The target is the coenzyme Q biosynthesis protein 4 homolog from Pentapetalae, a group of flowering plants; the sequence here may be just one domain. Its site is a mainly helical surface mixing nonpolar side chains with a few charged ones and some exposed backbone.

Target sequence: MDTDELAYVTMRAREVHDFWHTLFDLPTNLIGETALKVIEFEQMGLPICLLSVVGGTARFSEKQRKMFYRHYFLWAIRAGMQCIDLMCVYYEQHFHEDLEDVRRKLQIVPSPIVP

The starting binder is a three-helix minibinder of 65 residues: MNKKRRKELVKILLKVIKGILPPSKFVDAIFKSAEILMSDDDSESLETRFEKAQKVYDEAEEEEQ

The two are predicted to dock like this:
Amino acid sequence: MDTDELAYVTMRAREVHDFWHTLFDLPTNLIGETALKVIEFEQMGLPICLLSVVGGTARFSEKQRKMFYRHYFLWAIRAGMQCIDLMCVYYEQHFHEDLEDVRRKLQIVPSPIVP
Amino acid sequence: MNKKRRKELVKILLKVIKGILPPSKFVDAIFKSAEILMSDDDSESLETRFEKAQKVYDEAEEEEQ
Repeated sequence: MDTDELAYVTMRAREVHDFWHTLFDLPTNLIGETALKVIEFEQMGLPICLLSVVGGTARFSEKQRKMFYRHYFLWAIRAGMQCIDLMCVYYEQHFHEDLEDVRRKLQIVPSPIVP
Repeated sequence: MNKKRRKELVKILLKVIKGILPPSKFVDAIFKSAEILMSDDDSESLETRFEKAQKVYDEAEEEEQ
């Protein structure tokens, strides 16, 4: 199974969250999960997403807190405001497309490169 | 969800985050930067506002002492 077909099968397994990590180029660590929840809150408006942001930031070390607020927080607000309504996307229609083309069509601003 | 609604949600998010952070110059810089990003001025793209917001935060961090 090639990479595009594998991505399609994974998305059909109903874990849109994992696809959003790929779209925004966010790691699955505490900072990346917290930043993604900011975007999810903007997209869905669910209180559980807001609680996840609060909970994530409460778990940060001092280094993680500085990294998050310096590099990811404002970016996540911008990215969530700028992208299209991701809840209306039929992801299976895009699984054969190049990732950069998909990002452009969905108006995705990938996460910042941080040293 | 439309852009107006997202802006309202971001305002809620910012209010909550401000409530859990101790007052400091860094918190002031975060919210000043967020206000720039959230501006509804008709002539600037969101990308341009983000760059301005990031500059405000960076300048505040340099004045940390």

Every structure and binding outcome here is computed, and nothing has been measured. Each step substitutes binder residues in the current lead, initially the starting design.

## Step 1: L9Q and L37V

In the L9Q/L37V variant, predicted recognition of the target is poorer than in the current lead. In helix 1, Q9 keeps leucine's contacts with target F41, E42 and G45, but is polar. In helix 2, the shorter V37 loses target L74 and only grazes I77. Either could be responsible, and both are dropped.

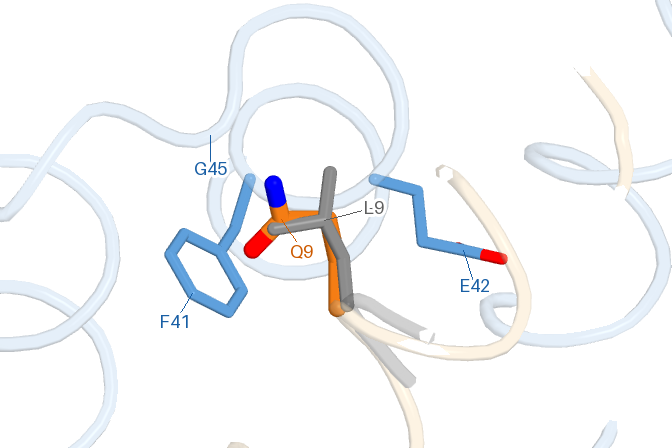
L9Q beside target F41, E42 and G45, with the old side chain gray, the new one orange and target residues blue. Here and below, any dashes link polar atoms that lie close in one sampled model; the text follows the consensus of the predictions, so the two can differ.

## Step 2: K3L

K3L has essentially no effect on predicted binding. Leucine still rests against target M81 but gives up lysine's hydrogen bonds to the backbone of M81, Q82 and C83, suggesting that these are dispensable. The lead keeps K3.

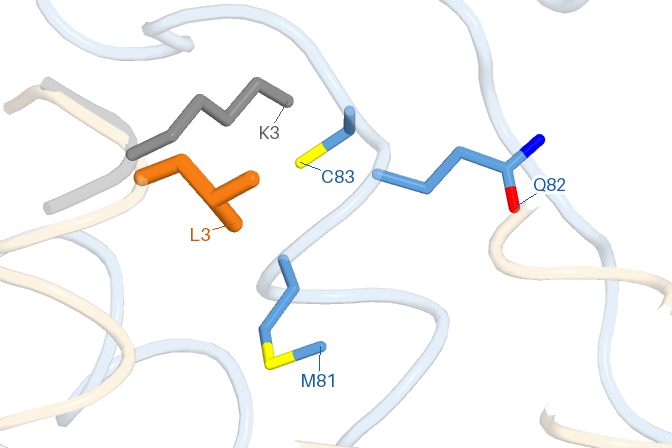
K3L with target M81, Q82 and C83.

## Step 3: Q54K

For the Q54K variant, the modelled strength of binding persists. Q54, in helix 3, hydrogen-bonds to the backbone of target R70, whereas lysine finds no stable partner. That bond seems to add little, and the lead stands.

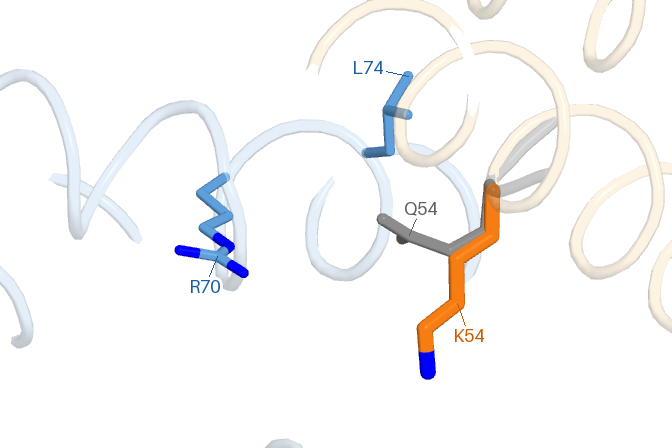
Q54K with target R70 and L74.

## Step 4: Q54M

In a word, the prediction for Q54M is neutral. Methionine trades the same hydrogen bond for nonpolar contact with target L74. Position 54 appears tolerant, and glutamine stays.

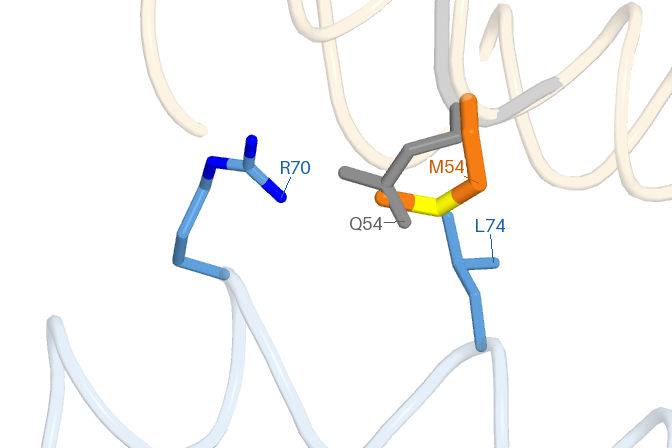
Q54M with target R70 and L74.

## Step 5: I12F

In the I12F variant, computed recognition about equals that of the current lead. I12, in helix 1, only brushes target F41 and L50. The larger ring reaches target L50, but binder V16 loses its contact there, so the changes may cancel. I12 stays.

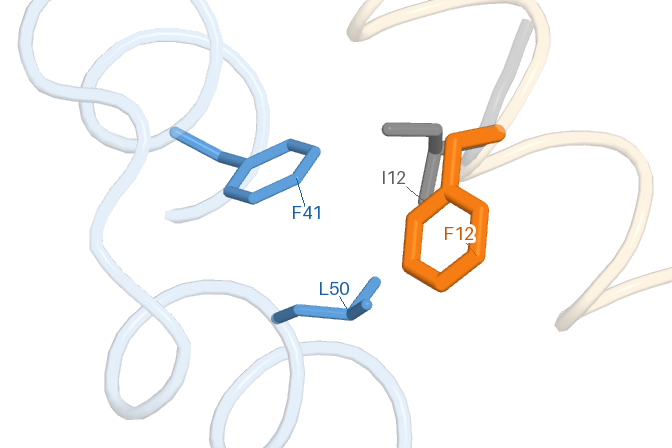
I12F with target F41 and L50.

## Step 6: K3Y

K3Y leaves predicted binding about the same. Like leucine, tyrosine lies against target M81 without lysine's hydrogen bonds. An aromatic ring offers no evident advantage, so K3 remains.

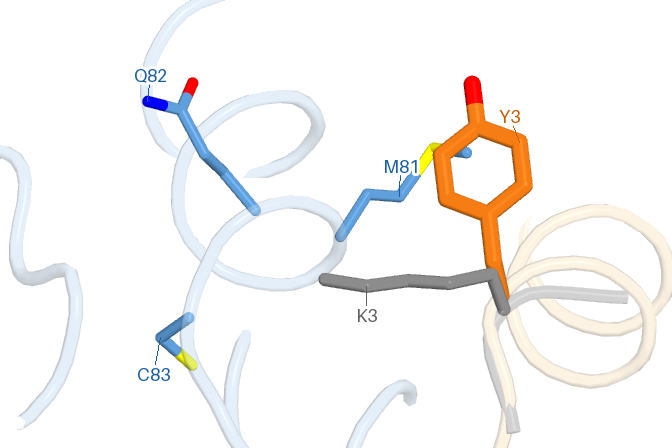
K3Y with target M81, Q82 and C83.

## Step 7: S33G

For the S33G variant, the predicted strength of binding grows. S33, in helix 2, touches target L74, while glycine makes no lasting contact. Elsewhere, binder L13 gains target I77, I17 gains F73 and L21 gains Y69, although Q54 loses its hydrogen bond. Removing a polar side chain beside a nonpolar patch may let the binder settle better. This becomes the current lead.

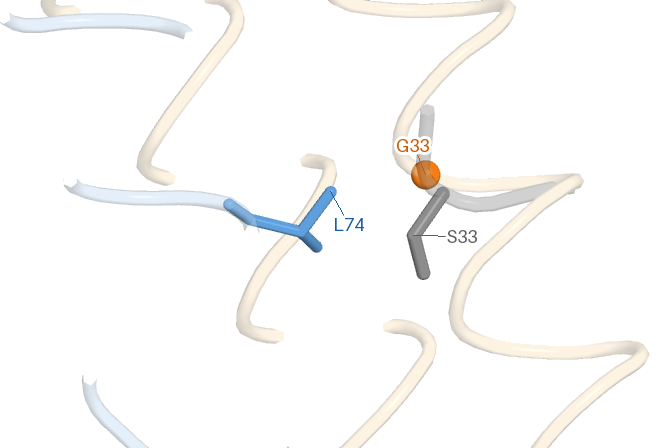
S33G with target L74.

## Step 8: L37I and F50H

Taken together, L37I and F50H are neutral in the prediction. Residue 37 shifts from target I77 to L74 while still touching R78. In helix 3, histidine keeps phenylalanine's contacts with target L74, W75 and R78 and adds a hydrogen bond to R78. The pair brings no net gain and is not kept.

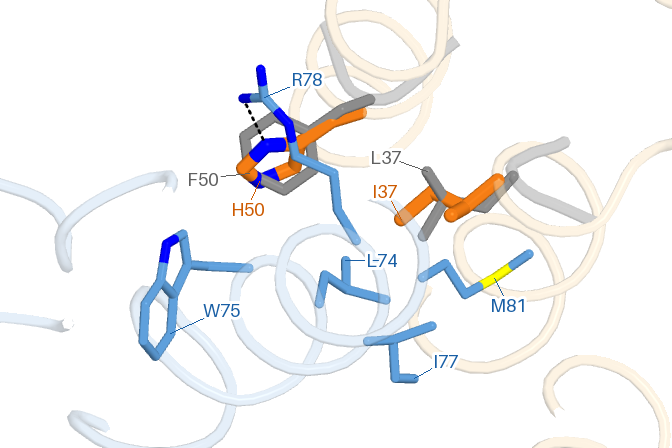
F50H and L37I with target L74, W75, I77 and R78.

## Step 9: R6T and I30E

In the R6T/I30E variant, modelled recognition matches that of the current lead. Threonine touches target M81 but lacks arginine's hydrogen bonds to the backbone of G80, M81 and C83. In helix 2, E30 keeps isoleucine's contacts with target Y69 and F73 and adds L74. The contacts do not explain why losing those bonds and placing a charge here is tolerated. The lead stands.

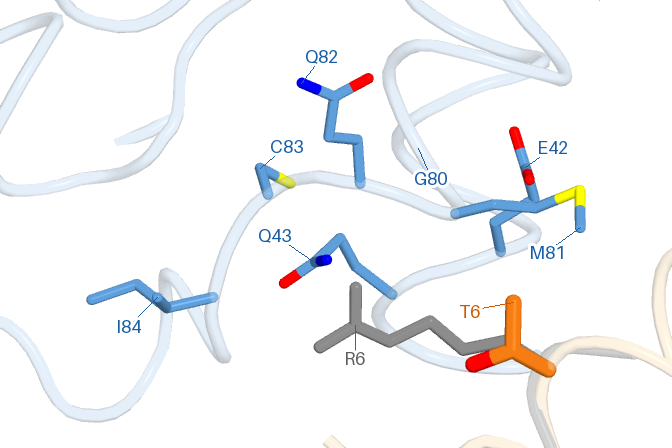
R6T with target G80, M81, C83 and their neighbors.

## Step 10: I17L and F50Y

I17L with F50Y improves predicted binding. In helix 1, residue 17 moves from target Y69 to V53 while keeping F73, and binder L13 also picks up V53. Tyrosine preserves phenylalanine's contacts with target L74, W75 and R78. Leucine's shape may suit the nonpolar surface better, and tyrosine's hydroxyl may suit the surroundings of R78, but neither can be credited alone. Both enter the current lead.

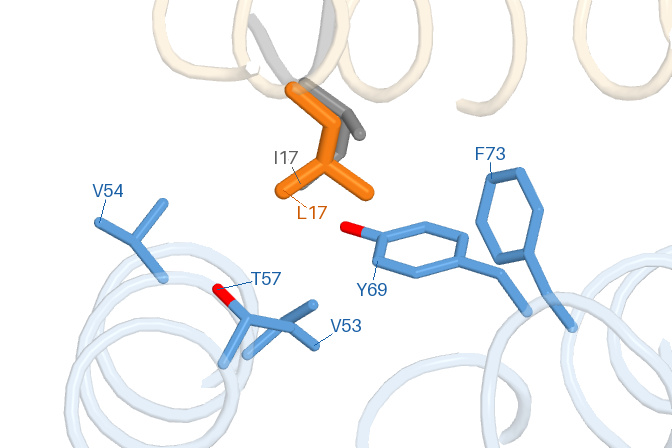
I17L with target V53, Y69 and F73.

## Step 11: A34V

For the A34V variant, the expected strength of binding shrinks. A34, in helix 2, barely reaches target L74 and I77. Valine presses against I77, while binder K3 and R6 lose contacts with target M81. The added bulk may nudge the binder out of position, and branched valine also suits helices less well. Alanine stays.

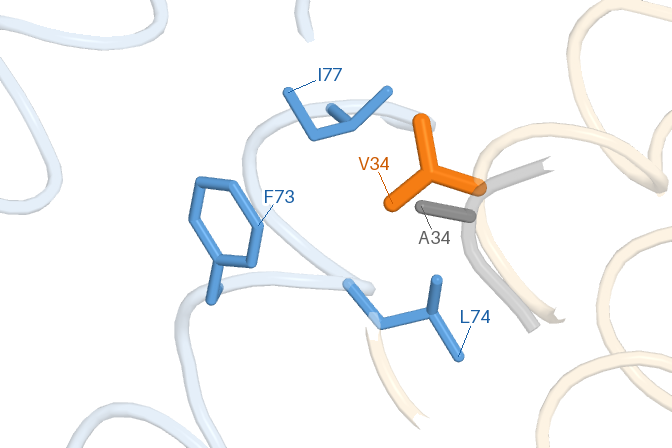
A34V with target F73, L74 and I77.

## Step 12: L37I

Summed up in a word, the prediction for L37I alone is neutral. Isoleucine again exchanges target I77 for L74 and keeps R78, while neighboring binder M38 loses I77 and M81. Either isomer seems acceptable, and the lead keeps leucine.

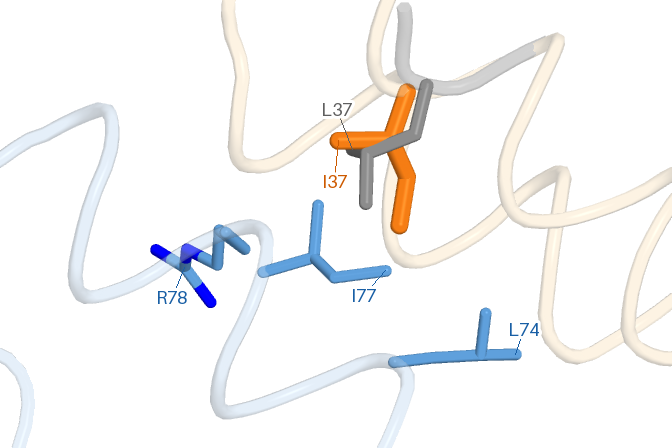
L37I with target L74, I77 and R78.

## Step 13: M1L and Y50F

In the M1L/Y50F variant, predicted recognition falls below that of the current lead. The binder's terminal M1 touches target Q43 and M44, and its backbone hydrogen-bonds to D85; leucine holds none of these. F50 retains tyrosine's contacts. The loss could reflect the loosened terminus, the missing hydroxyl or both. Neither substitution is kept.

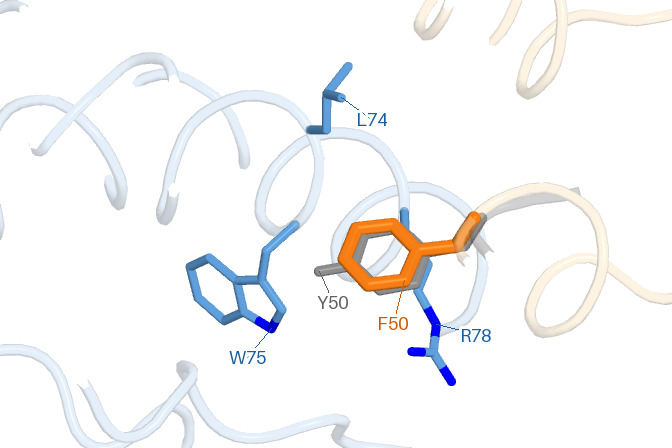
Y50F with target L74, W75 and R78.

## Step 14: A34V and M38L

A34V with M38L weakens computed binding. Valine again meets target I77, while residue 38, also in helix 2, loses I77 and keeps M81. Since A34V is unfavorable alone, the effect of M38L is unclear. The lead stands.

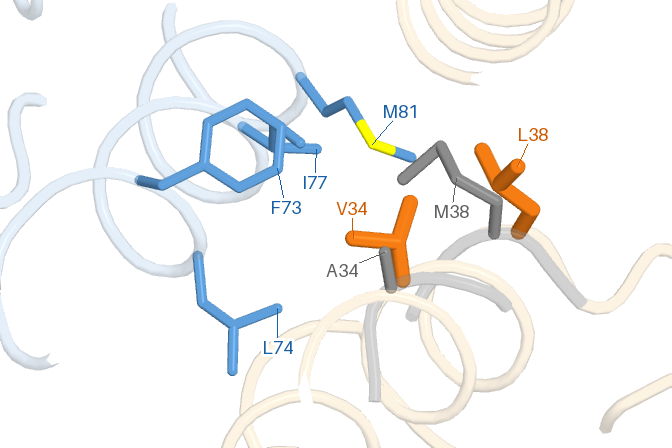
A34V and M38L with target F73, L74, I77 and M81.

## Step 15: L9N and A34V

For the L9N/A34V variant, the modelled strength of binding drops. Asparagine still touches target F41 and E42 and adds hydrogen bonds to their backbone, but loses G45. V34 meets target F73 and I77, and binder M1 loses its contacts. The new bonds do not rescue the design, though A34V could account for the decline. Both are discarded.

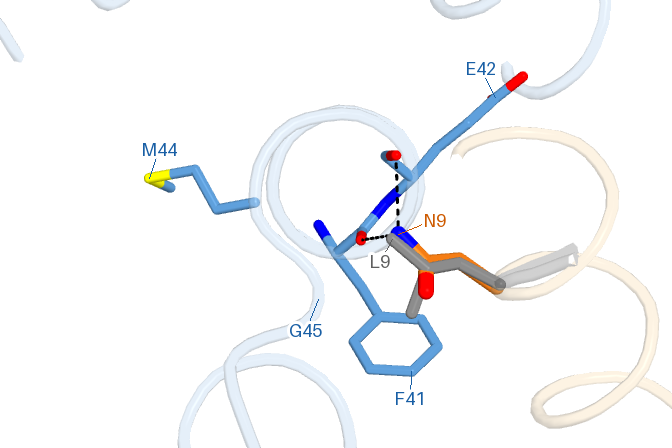
L9N with target F41, E42, M44 and G45.

## Step 16: L17I and L46F

The one-word prediction for L17I with L46F is worse. Residue 17 returns from target V53 to Y69, keeping F73, and binder L13 loses V53 too. In helix 3, F46 keeps leucine's contacts with target M81 and Q82 but loses R78. Either loss may matter, and the lead is unchanged.

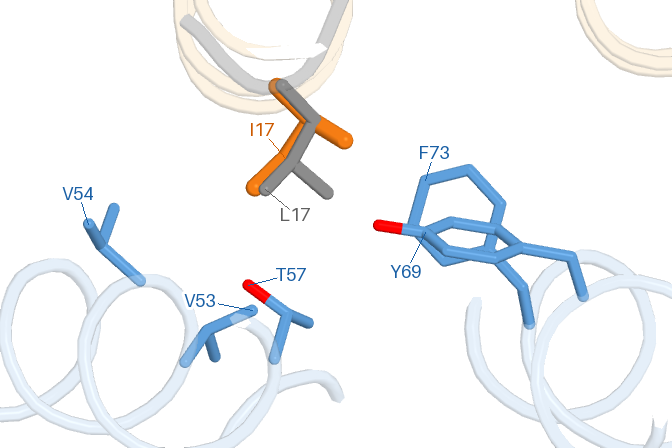
L17I with target V53, Y69 and F73.

## What this target wants

The best design comes from step 10 and carries I17L, S33G and F50Y. It is predicted to bind far better than the starting design, with a confidently modelled interface.

Final sequence: MNKKRRKELVKILLKVLKGILPPSKFVDAIFKGAEILMSDDDSESLETRYEKAQKVYDEAEEEEQ

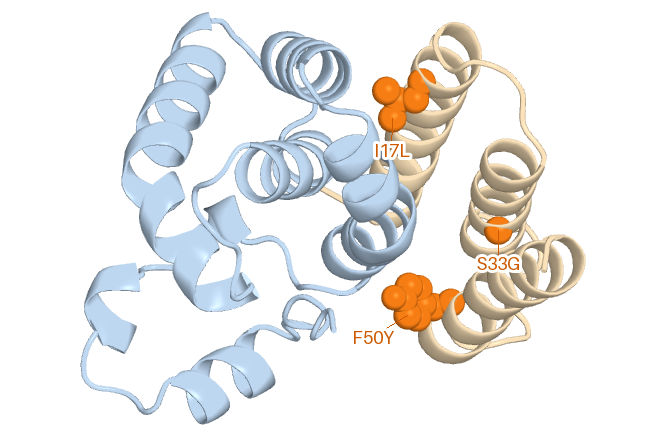
The final complex, with the target pale blue, the binder pale orange and side chains that differ from the start as orange spheres.

The predictions favor a broad nonpolar face. Binder L9, V10, L13, L14 and L17 cover target V38, F41, L50, V53, F73 and I77. Binder L37, M38 and L46 lie across target I77, R78 and M81, while the aromatic Y50 meets L74, W75 and R78. Leucine at 17 and tyrosine at 50 are favored as a pair.

Small residues are preferred in the middle of helix 2: glycine at 33 and alanine at 34. Polar contacts, from binder R6 to the target backbone and from Q54 and D58 to target R70, complete the interface, but positions 3 and 54 tolerate varied chemistry, and extra hydrogen bonds do not guarantee a predicted gain.

The clearest thing to avoid is valine at 34. The predictions also argue, less firmly because these substitutions came in pairs, against a polar residue at 9, a shorter one at 37, an aromatic one at 46 and replacing M1.